Student: The target is flagellar biosynthesis protein FlgG: MHNDIYQAFVSCFNEIGELNVTEEEFSEKSEMLNRWMMTLDEEMRAQVAEQVSPYIIKAAQHIRDKQKILEEMIMSNDGRMKANAFYGKY

The starting minibinder is: GPTPEERRRVEVIVERIDDLAARIRRVRADRGMDPGARERELERLKGQYRAANRDFDDEFGADMADDNRTARALLDFLRDVLAPEVDPDAQ

Here is the predicted structure of the unmutated complex.
Amino acid sequence: MHNDIYQAFVSCFNEIGELNVTEEEFSEKSEMLNRWMMTLDEEMRAQVAEQVSPYIIKAAQHIRDKQKILEEMIMSNDGRMKANAFYGKY
Amino acid sequence: GPTPEERRRVEVIVERIDDLAARIRRVRADRGMDPGARERELERLKGQYRAANRDFDDEFGADMADDNRTARALLDFLRDVLAPEVDPDAQ
Repeated sequence: MHNDIYQAFVSCFNEIGELNVTEEEFSEKSEMLNRWMMTLDEEMRAQVAEQVSPYIIKAAQHIRDKQKILEEMIMSNDGRMKANAFYGKY
Repeated sequence: GPTPEERRRVEVIVERIDDLAARIRRVRADRGMDPGARERELERLKGQYRAANRDFDDEFGADMADDNRTARALLDFLRDVLAPEVDPDAQ
């Protein structure tokens, strides 16, 4: 895909598929892409949708993986809180 | 995954919590310390322990809020791309 708007959207993602820009910049680029996609006929719009969906899915997976790691760190800290309460302090 | 900076900030706080817990256990077990002094030191360390845990919760909450906004933007765009509004004239 050689469209400048499409390329700007794809450049939001790094080599491993993580979102590499702020949420605000992503929203700006995705809005521009969506507007351009609405000017296409149905066949071309479906082709672009098929091409961009993997970028979105992979970036969302990276965010979910990050959240799981952070949640695990919190669970470890919460376990220490419970151990201290068991020994009668606080 | 978490950025190196995000991971570092959380790990610094967790390391401090571990150190405070170890110090609390050591002071509690110190039979040579005056009982009144031991209790005052335990209360001081427990206060620091609670503050460190609060710092951890605040830091994690901020990171999760940023991630939630980003994930919402991604999912909203995915919805729009995969299920655009039906054109009533396209029947």

Every structure and binding outcome here is a computed prediction, not a measurement.

The first round changes Y to F at position 49, where the tyrosine hydrogen-bonds to target N84. What does that do to affinity?

Tutor: Predicted affinity holds, so the start remains the incumbent. F49 lacks the hydroxyl and makes no steady contact, suggesting that bond is dispensable.

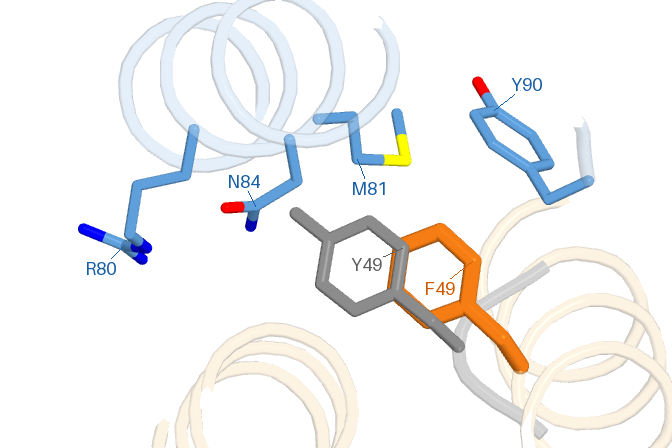
Y to F at position 49 near target M81 and N84, with the old side chain gray, the new orange and the target blue. Throughout, dashed lines are the polar contacts of just the one model drawn; the description keeps to bonds found in a majority of the models.

Student: Binder N53 hydrogen-bonds to target N77 and touches M81. Should N to L at position 53 bind worse?

Tutor: Yes, it is predicted to. The variant cannot be placed confidently, so its contacts are unknown, but leucine probably deprives N77 of a polar partner.

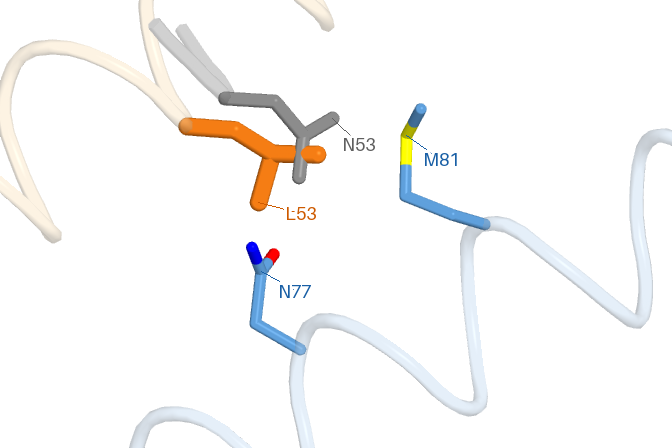
N to L at position 53, laid onto the earlier pose beside target N77 and M81.

Student: Binder loop residue P2 rests against target K66, I69 and L70. Does P to V at position 2 improve things?

Tutor: It appears not; predicted binding worsens. No reliable arrangement of the complex emerges, leaving the cause unclear.

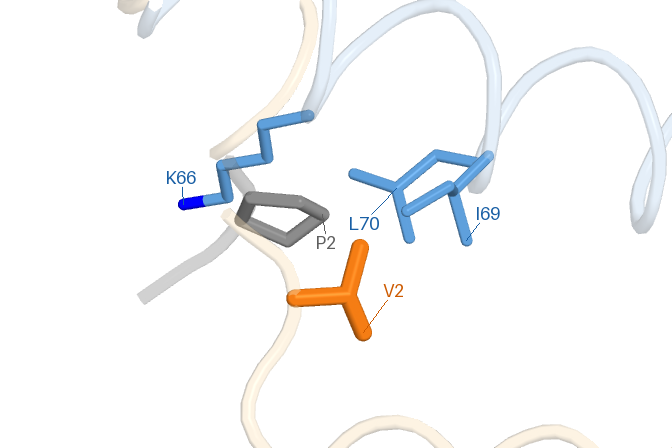
P to V at position 2, with target K66, I69 and L70.

Student: F60, on the binder's second helix, meets target L70, E71 and I74. With F to I at position 60, would binding remain the same?

Tutor: No, predicted binding increases greatly, making this the incumbent. I60 keeps L70 and I74 and trades E71 for target M73. A compact, branched side chain probably fits this hydrophobic helix face better than a ring.

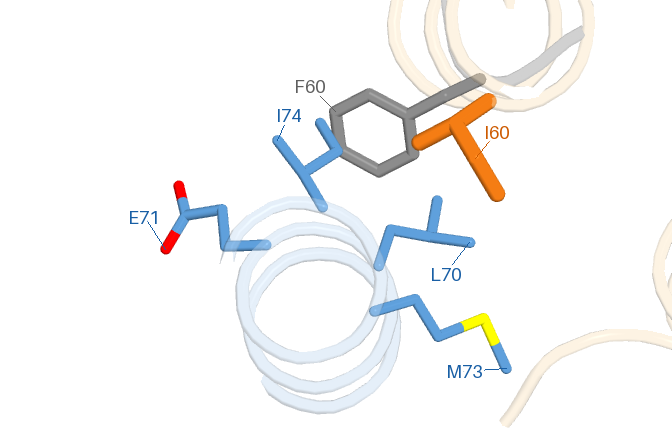
F to I at position 60, with target L70, E71, M73 and I74.

Student: Farther along that binder helix, E85 only grazes target M38. Would E to I at position 85 outcompete the incumbent?

Tutor: Yes, it is expected to, and the change is kept. I85 nestles among target M37, M38, R45, A46 and A49, while binder L82 picks up M37. This largely nonpolar patch likely prefers a hydrocarbon to a charged carboxylate.

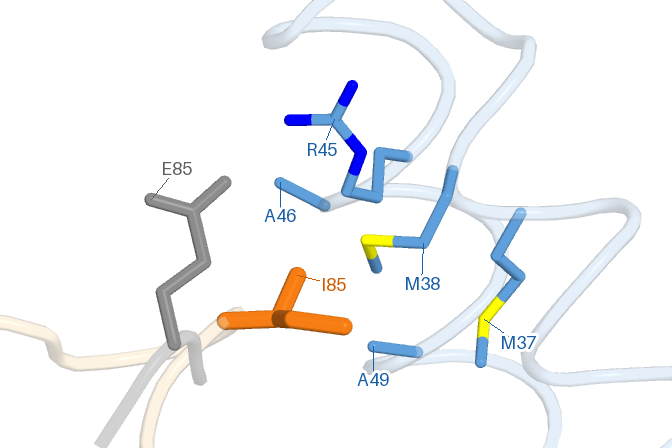
E to I at position 85 near target M37, M38 and A49, with the earlier binder laid onto the variant's pose.

Student: On the binder's first helix, A21 hardly reaches target N84. Does A to W at position 21 reduce binding?

Tutor: No, modelled binding holds, and alanine stays. W21 lies against target N84 and G88, but covering this loop region apparently adds little.

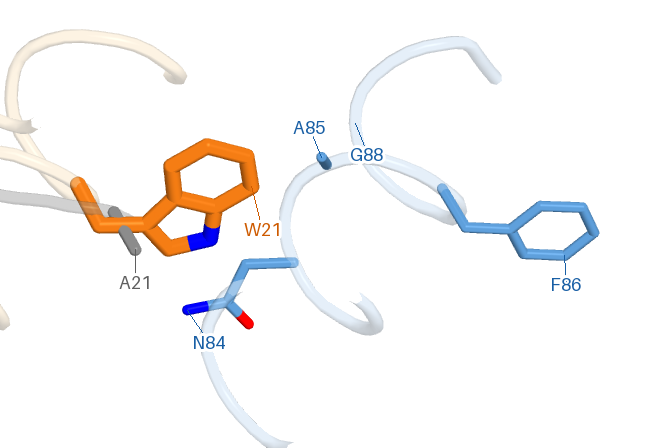
A to W at position 21, with target N84, F86 and G88.

Student: Binder I60 touches target L70, M73 and I74. What does I to W at position 60 do to affinity?

Tutor: It reduces predicted affinity. W60 contacts target L70, E71 and I74, just as phenylalanine does, and binder F56 loses target M73. That supports the idea that bulky rings fit poorly here.

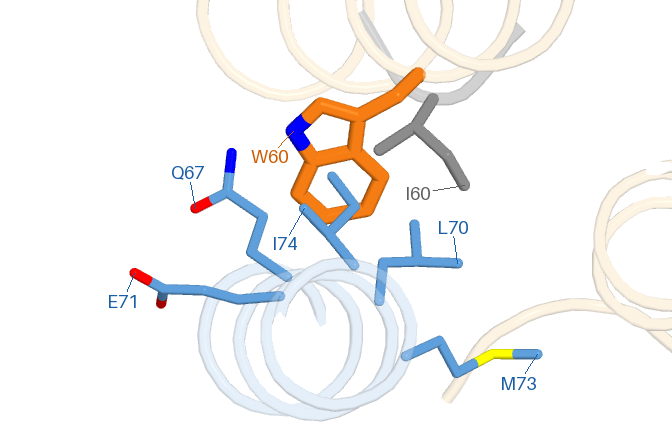
I to W at position 60, with target L70, E71, M73 and I74.

Student: Back at the binder asparagine that meets target N77 and M81, should N to D at position 53 bind worse?

Tutor: No, the prediction is about the same, so asparagine stays. D53 preserves the N77 hydrogen bond and the M81 contact. Given the leucine result, hydrogen bonding seems to matter more here than charge.

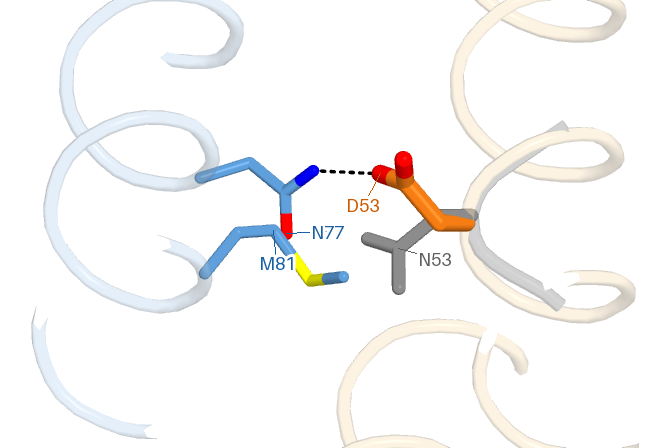
N to D at position 53, with target N77 and M81.

Student: Is the binder improved by I to V at position 60, shortening the side chain against target L70, M73 and I74?

Tutor: It appears not; computed binding barely moves, and isoleucine stays. V60 loses M73 but retains L70 and I74, so compact shape may count for more than that particular contact.

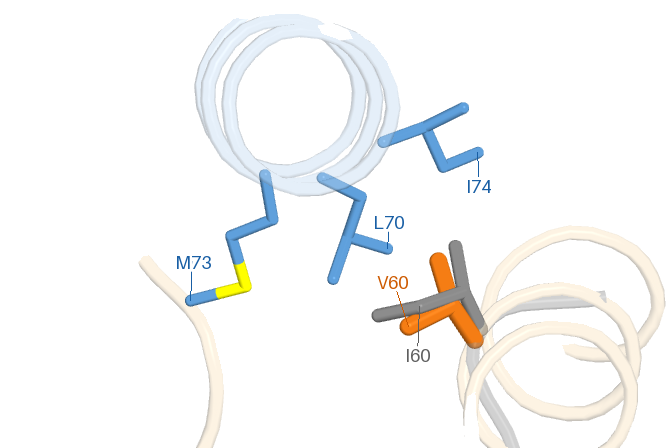
I to V at position 60, with target L70, M73 and I74.

Student: Binder D63 just brushes target L70. If D to Q at position 63 were the only difference, would binding remain the same?

Tutor: No, it is predicted to increase, and this becomes the incumbent. Q63 settles against L70, probably because a longer, neutral side chain covers leucine more comfortably than a short, charged one.

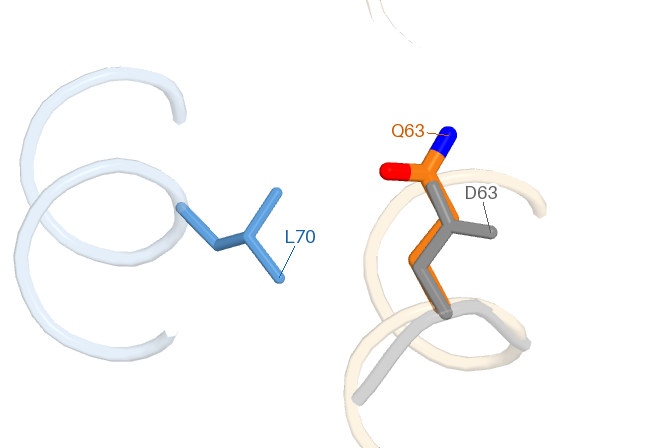
D to Q at position 63, with target L70.

Student: Binder A71 sits against target I63. Would A to L at position 71 outcompete the incumbent?

Tutor: Plausibly not; they are modelled as evenly matched. The leucine reaches target A60 and R64 instead, while binder L75 loses A60, so gains and losses may cancel.

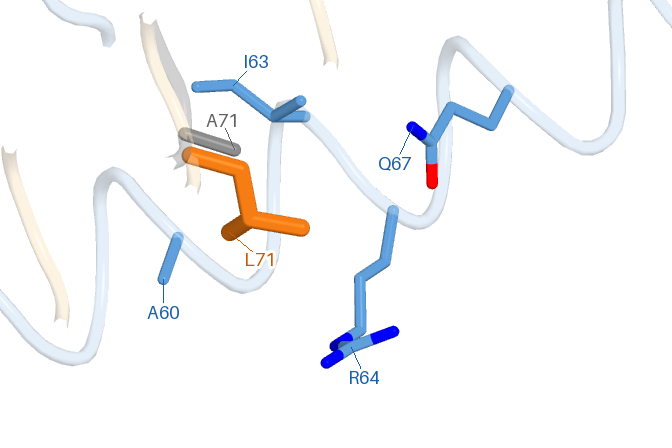
A to L at position 71, with target A60, I63 and R64.

Student: Binder M64 touches target Q67 and L70, with a backbone hydrogen bond to Q67. Does M to L at position 64 reduce binding?

Tutor: No, predicted binding holds, though methionine stays. L64 loses the hydrogen bond but covers both residues, which seems sufficient.

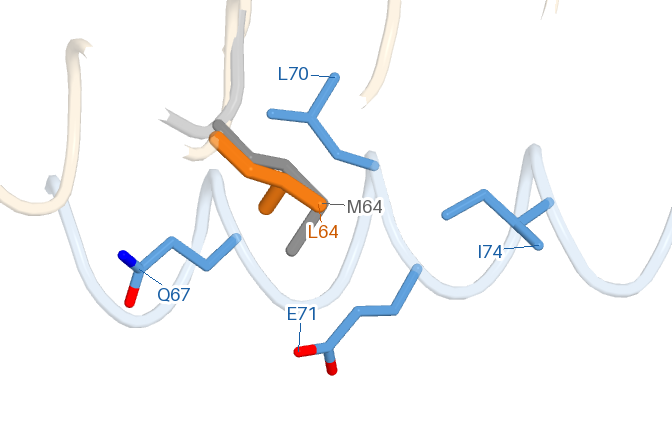
M to L at position 64, with target Q67 and L70.

Student: Binder L74 lies among target F26, I56 and A59. What does L to V at position 74 do to affinity?

Tutor: It leaves predicted affinity about level. V74 keeps F26 and shifts to target A60 and I63, apparently finding comparable hydrophobic surface.

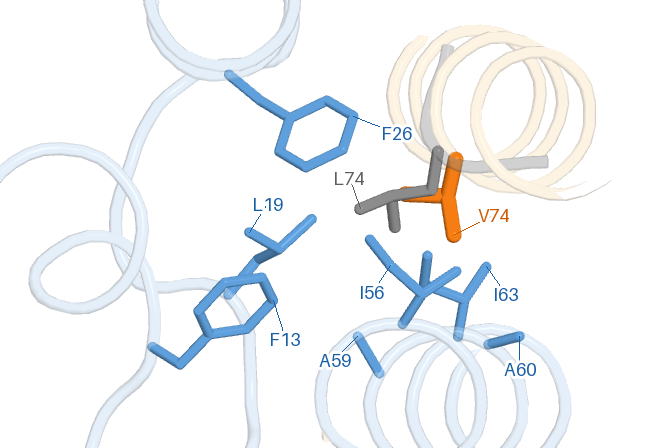
L to V at position 74, with target F26, I56, A60 and I63.

Student: Should A to T at position 71, replacing the alanine against target I63, bind worse?

Tutor: No, it is expected to bind about equally. T71 only skims I63, so close contact there seems optional.

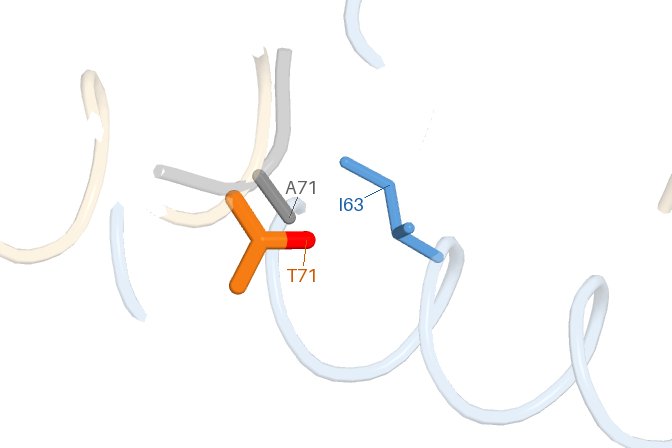
A to T at position 71, with target I63.

Student: The binder still has leucine against target F26, I56 and A59. Is it improved by L to W at position 74?

Tutor: It appears not; predicted binding worsens sharply. W74 keeps those partners and adds target F13, L19 and I63, but binder A73 and L75 lose contacts. The large ring may wedge the helix out of its best fit despite touching more residues.

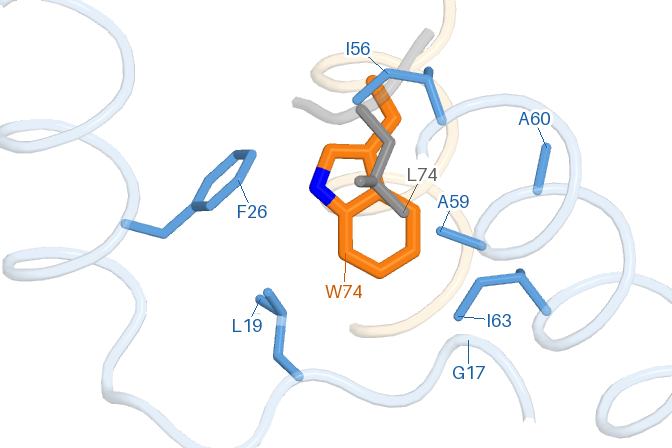
L to W at position 74, with target L19, F26, I56 and I63.

Student: Binder A73 contacts target E23 and F26. With A to M at position 73, would binding remain the same?

Tutor: Yes, the prediction is similar, so alanine stays. M73 keeps both partners, and E23 gains a salt bridge from binder R69 and a hydrogen bond from T70. Competition with water may offset those polar gains.

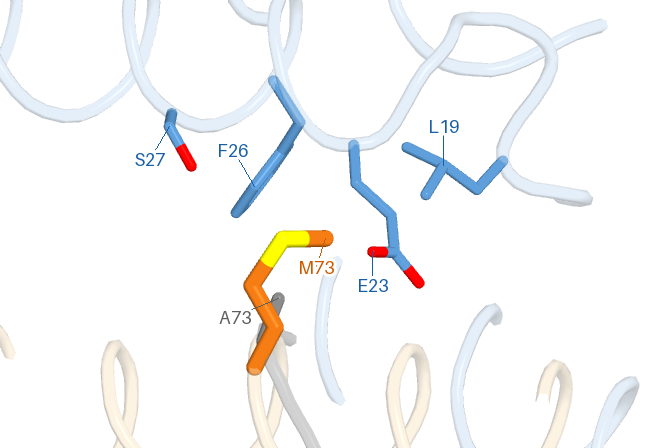
A to M at position 73, with target E23 and F26.

Student: Binder N68 hydrogen-bonds to target Q67. Would N to K at position 68 outcompete the incumbent?

Tutor: Plausibly not; they look even in the predictions. K68 scarcely meets Q67, suggesting that this bond contributes little.

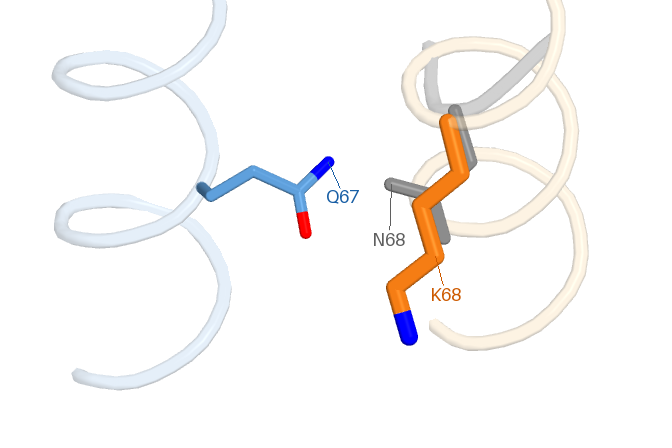
N to K at position 68, with target Q67.

Student: Does P to M at position 2, replacing the proline against target K66, I69 and L70, reduce binding?

Tutor: No, computed binding holds, and proline stays. M2 retains K66 and L70. Proline thus seems replaceable, though the contacts don't explain why valine fares worse.

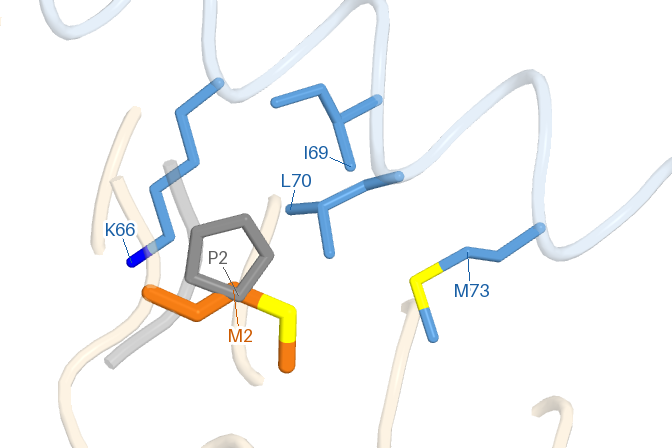
P to M at position 2, with target K66, I69 and L70.

Student: Binder D67 leans on target I63 and K66, forming a salt bridge with the lysine. What does D to A at position 67 do to affinity?

Tutor: It raises predicted affinity, giving a new incumbent. A67 only brushes target I63, K66 and Q67, and elsewhere binder R25 gains a hydrogen bond to target N84. The contacts offer no clear explanation; perhaps burying a carboxylate beside I63 costs more than the salt bridge repays.

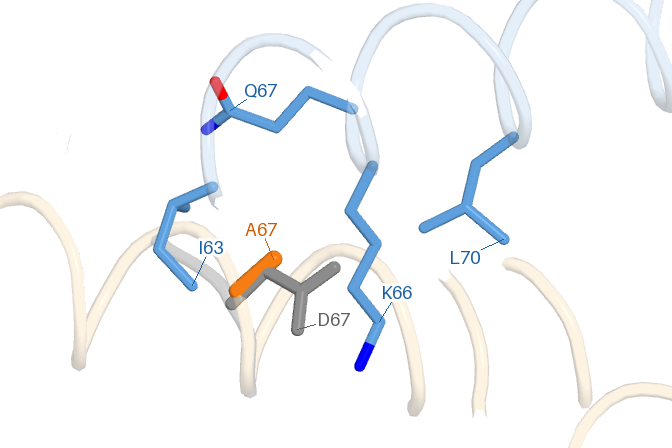
D to A at position 67, with target I63, K66 and Q67.

Student: Which design ranks best overall?

Tutor: The one carrying I60, Q63, A67 and I85, which has a confidently modelled interface and is predicted to bind far better than the start: GPTPEERRRVEVIVERIDDLAARIRRVRADRGMDPGARERELERLKGQYRAANRDFDDEIGAQMADANRTARALLDFLRDVLAPIVDPDAQ

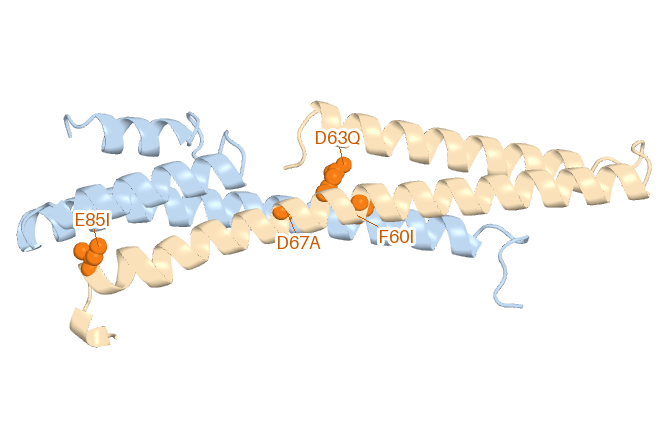
The final complex, with the target pale blue, the binder pale orange and side chains differing from the start as orange spheres.

Student: What does this target want from a binder?

Tutor: The predictions favor a long helix presenting a mostly hydrophobic face to the target's helices. Binder F56 and I60 cover target M73 and I74; binder L74, F77 and L78 gather around target I56; and binder L82 and I85 meet target M37 and A49. Of these, positions 56, 77, 78 and 82 are untested, so their roles rest on modelled contacts alone.

On the binder, the predictions favor isoleucine or valine at 60, leucine or valine at 74, isoleucine at 85, neutral glutamine at 63, small alanine at 67 and a hydrogen-bonding asparagine or aspartate at 53. They disfavor bulky rings at 60, tryptophan at 74, leucine at 53, valine at 2 and the original acidic residues at 63, 67 and 85. Matching local shape and polarity appears to matter more than adding contacts.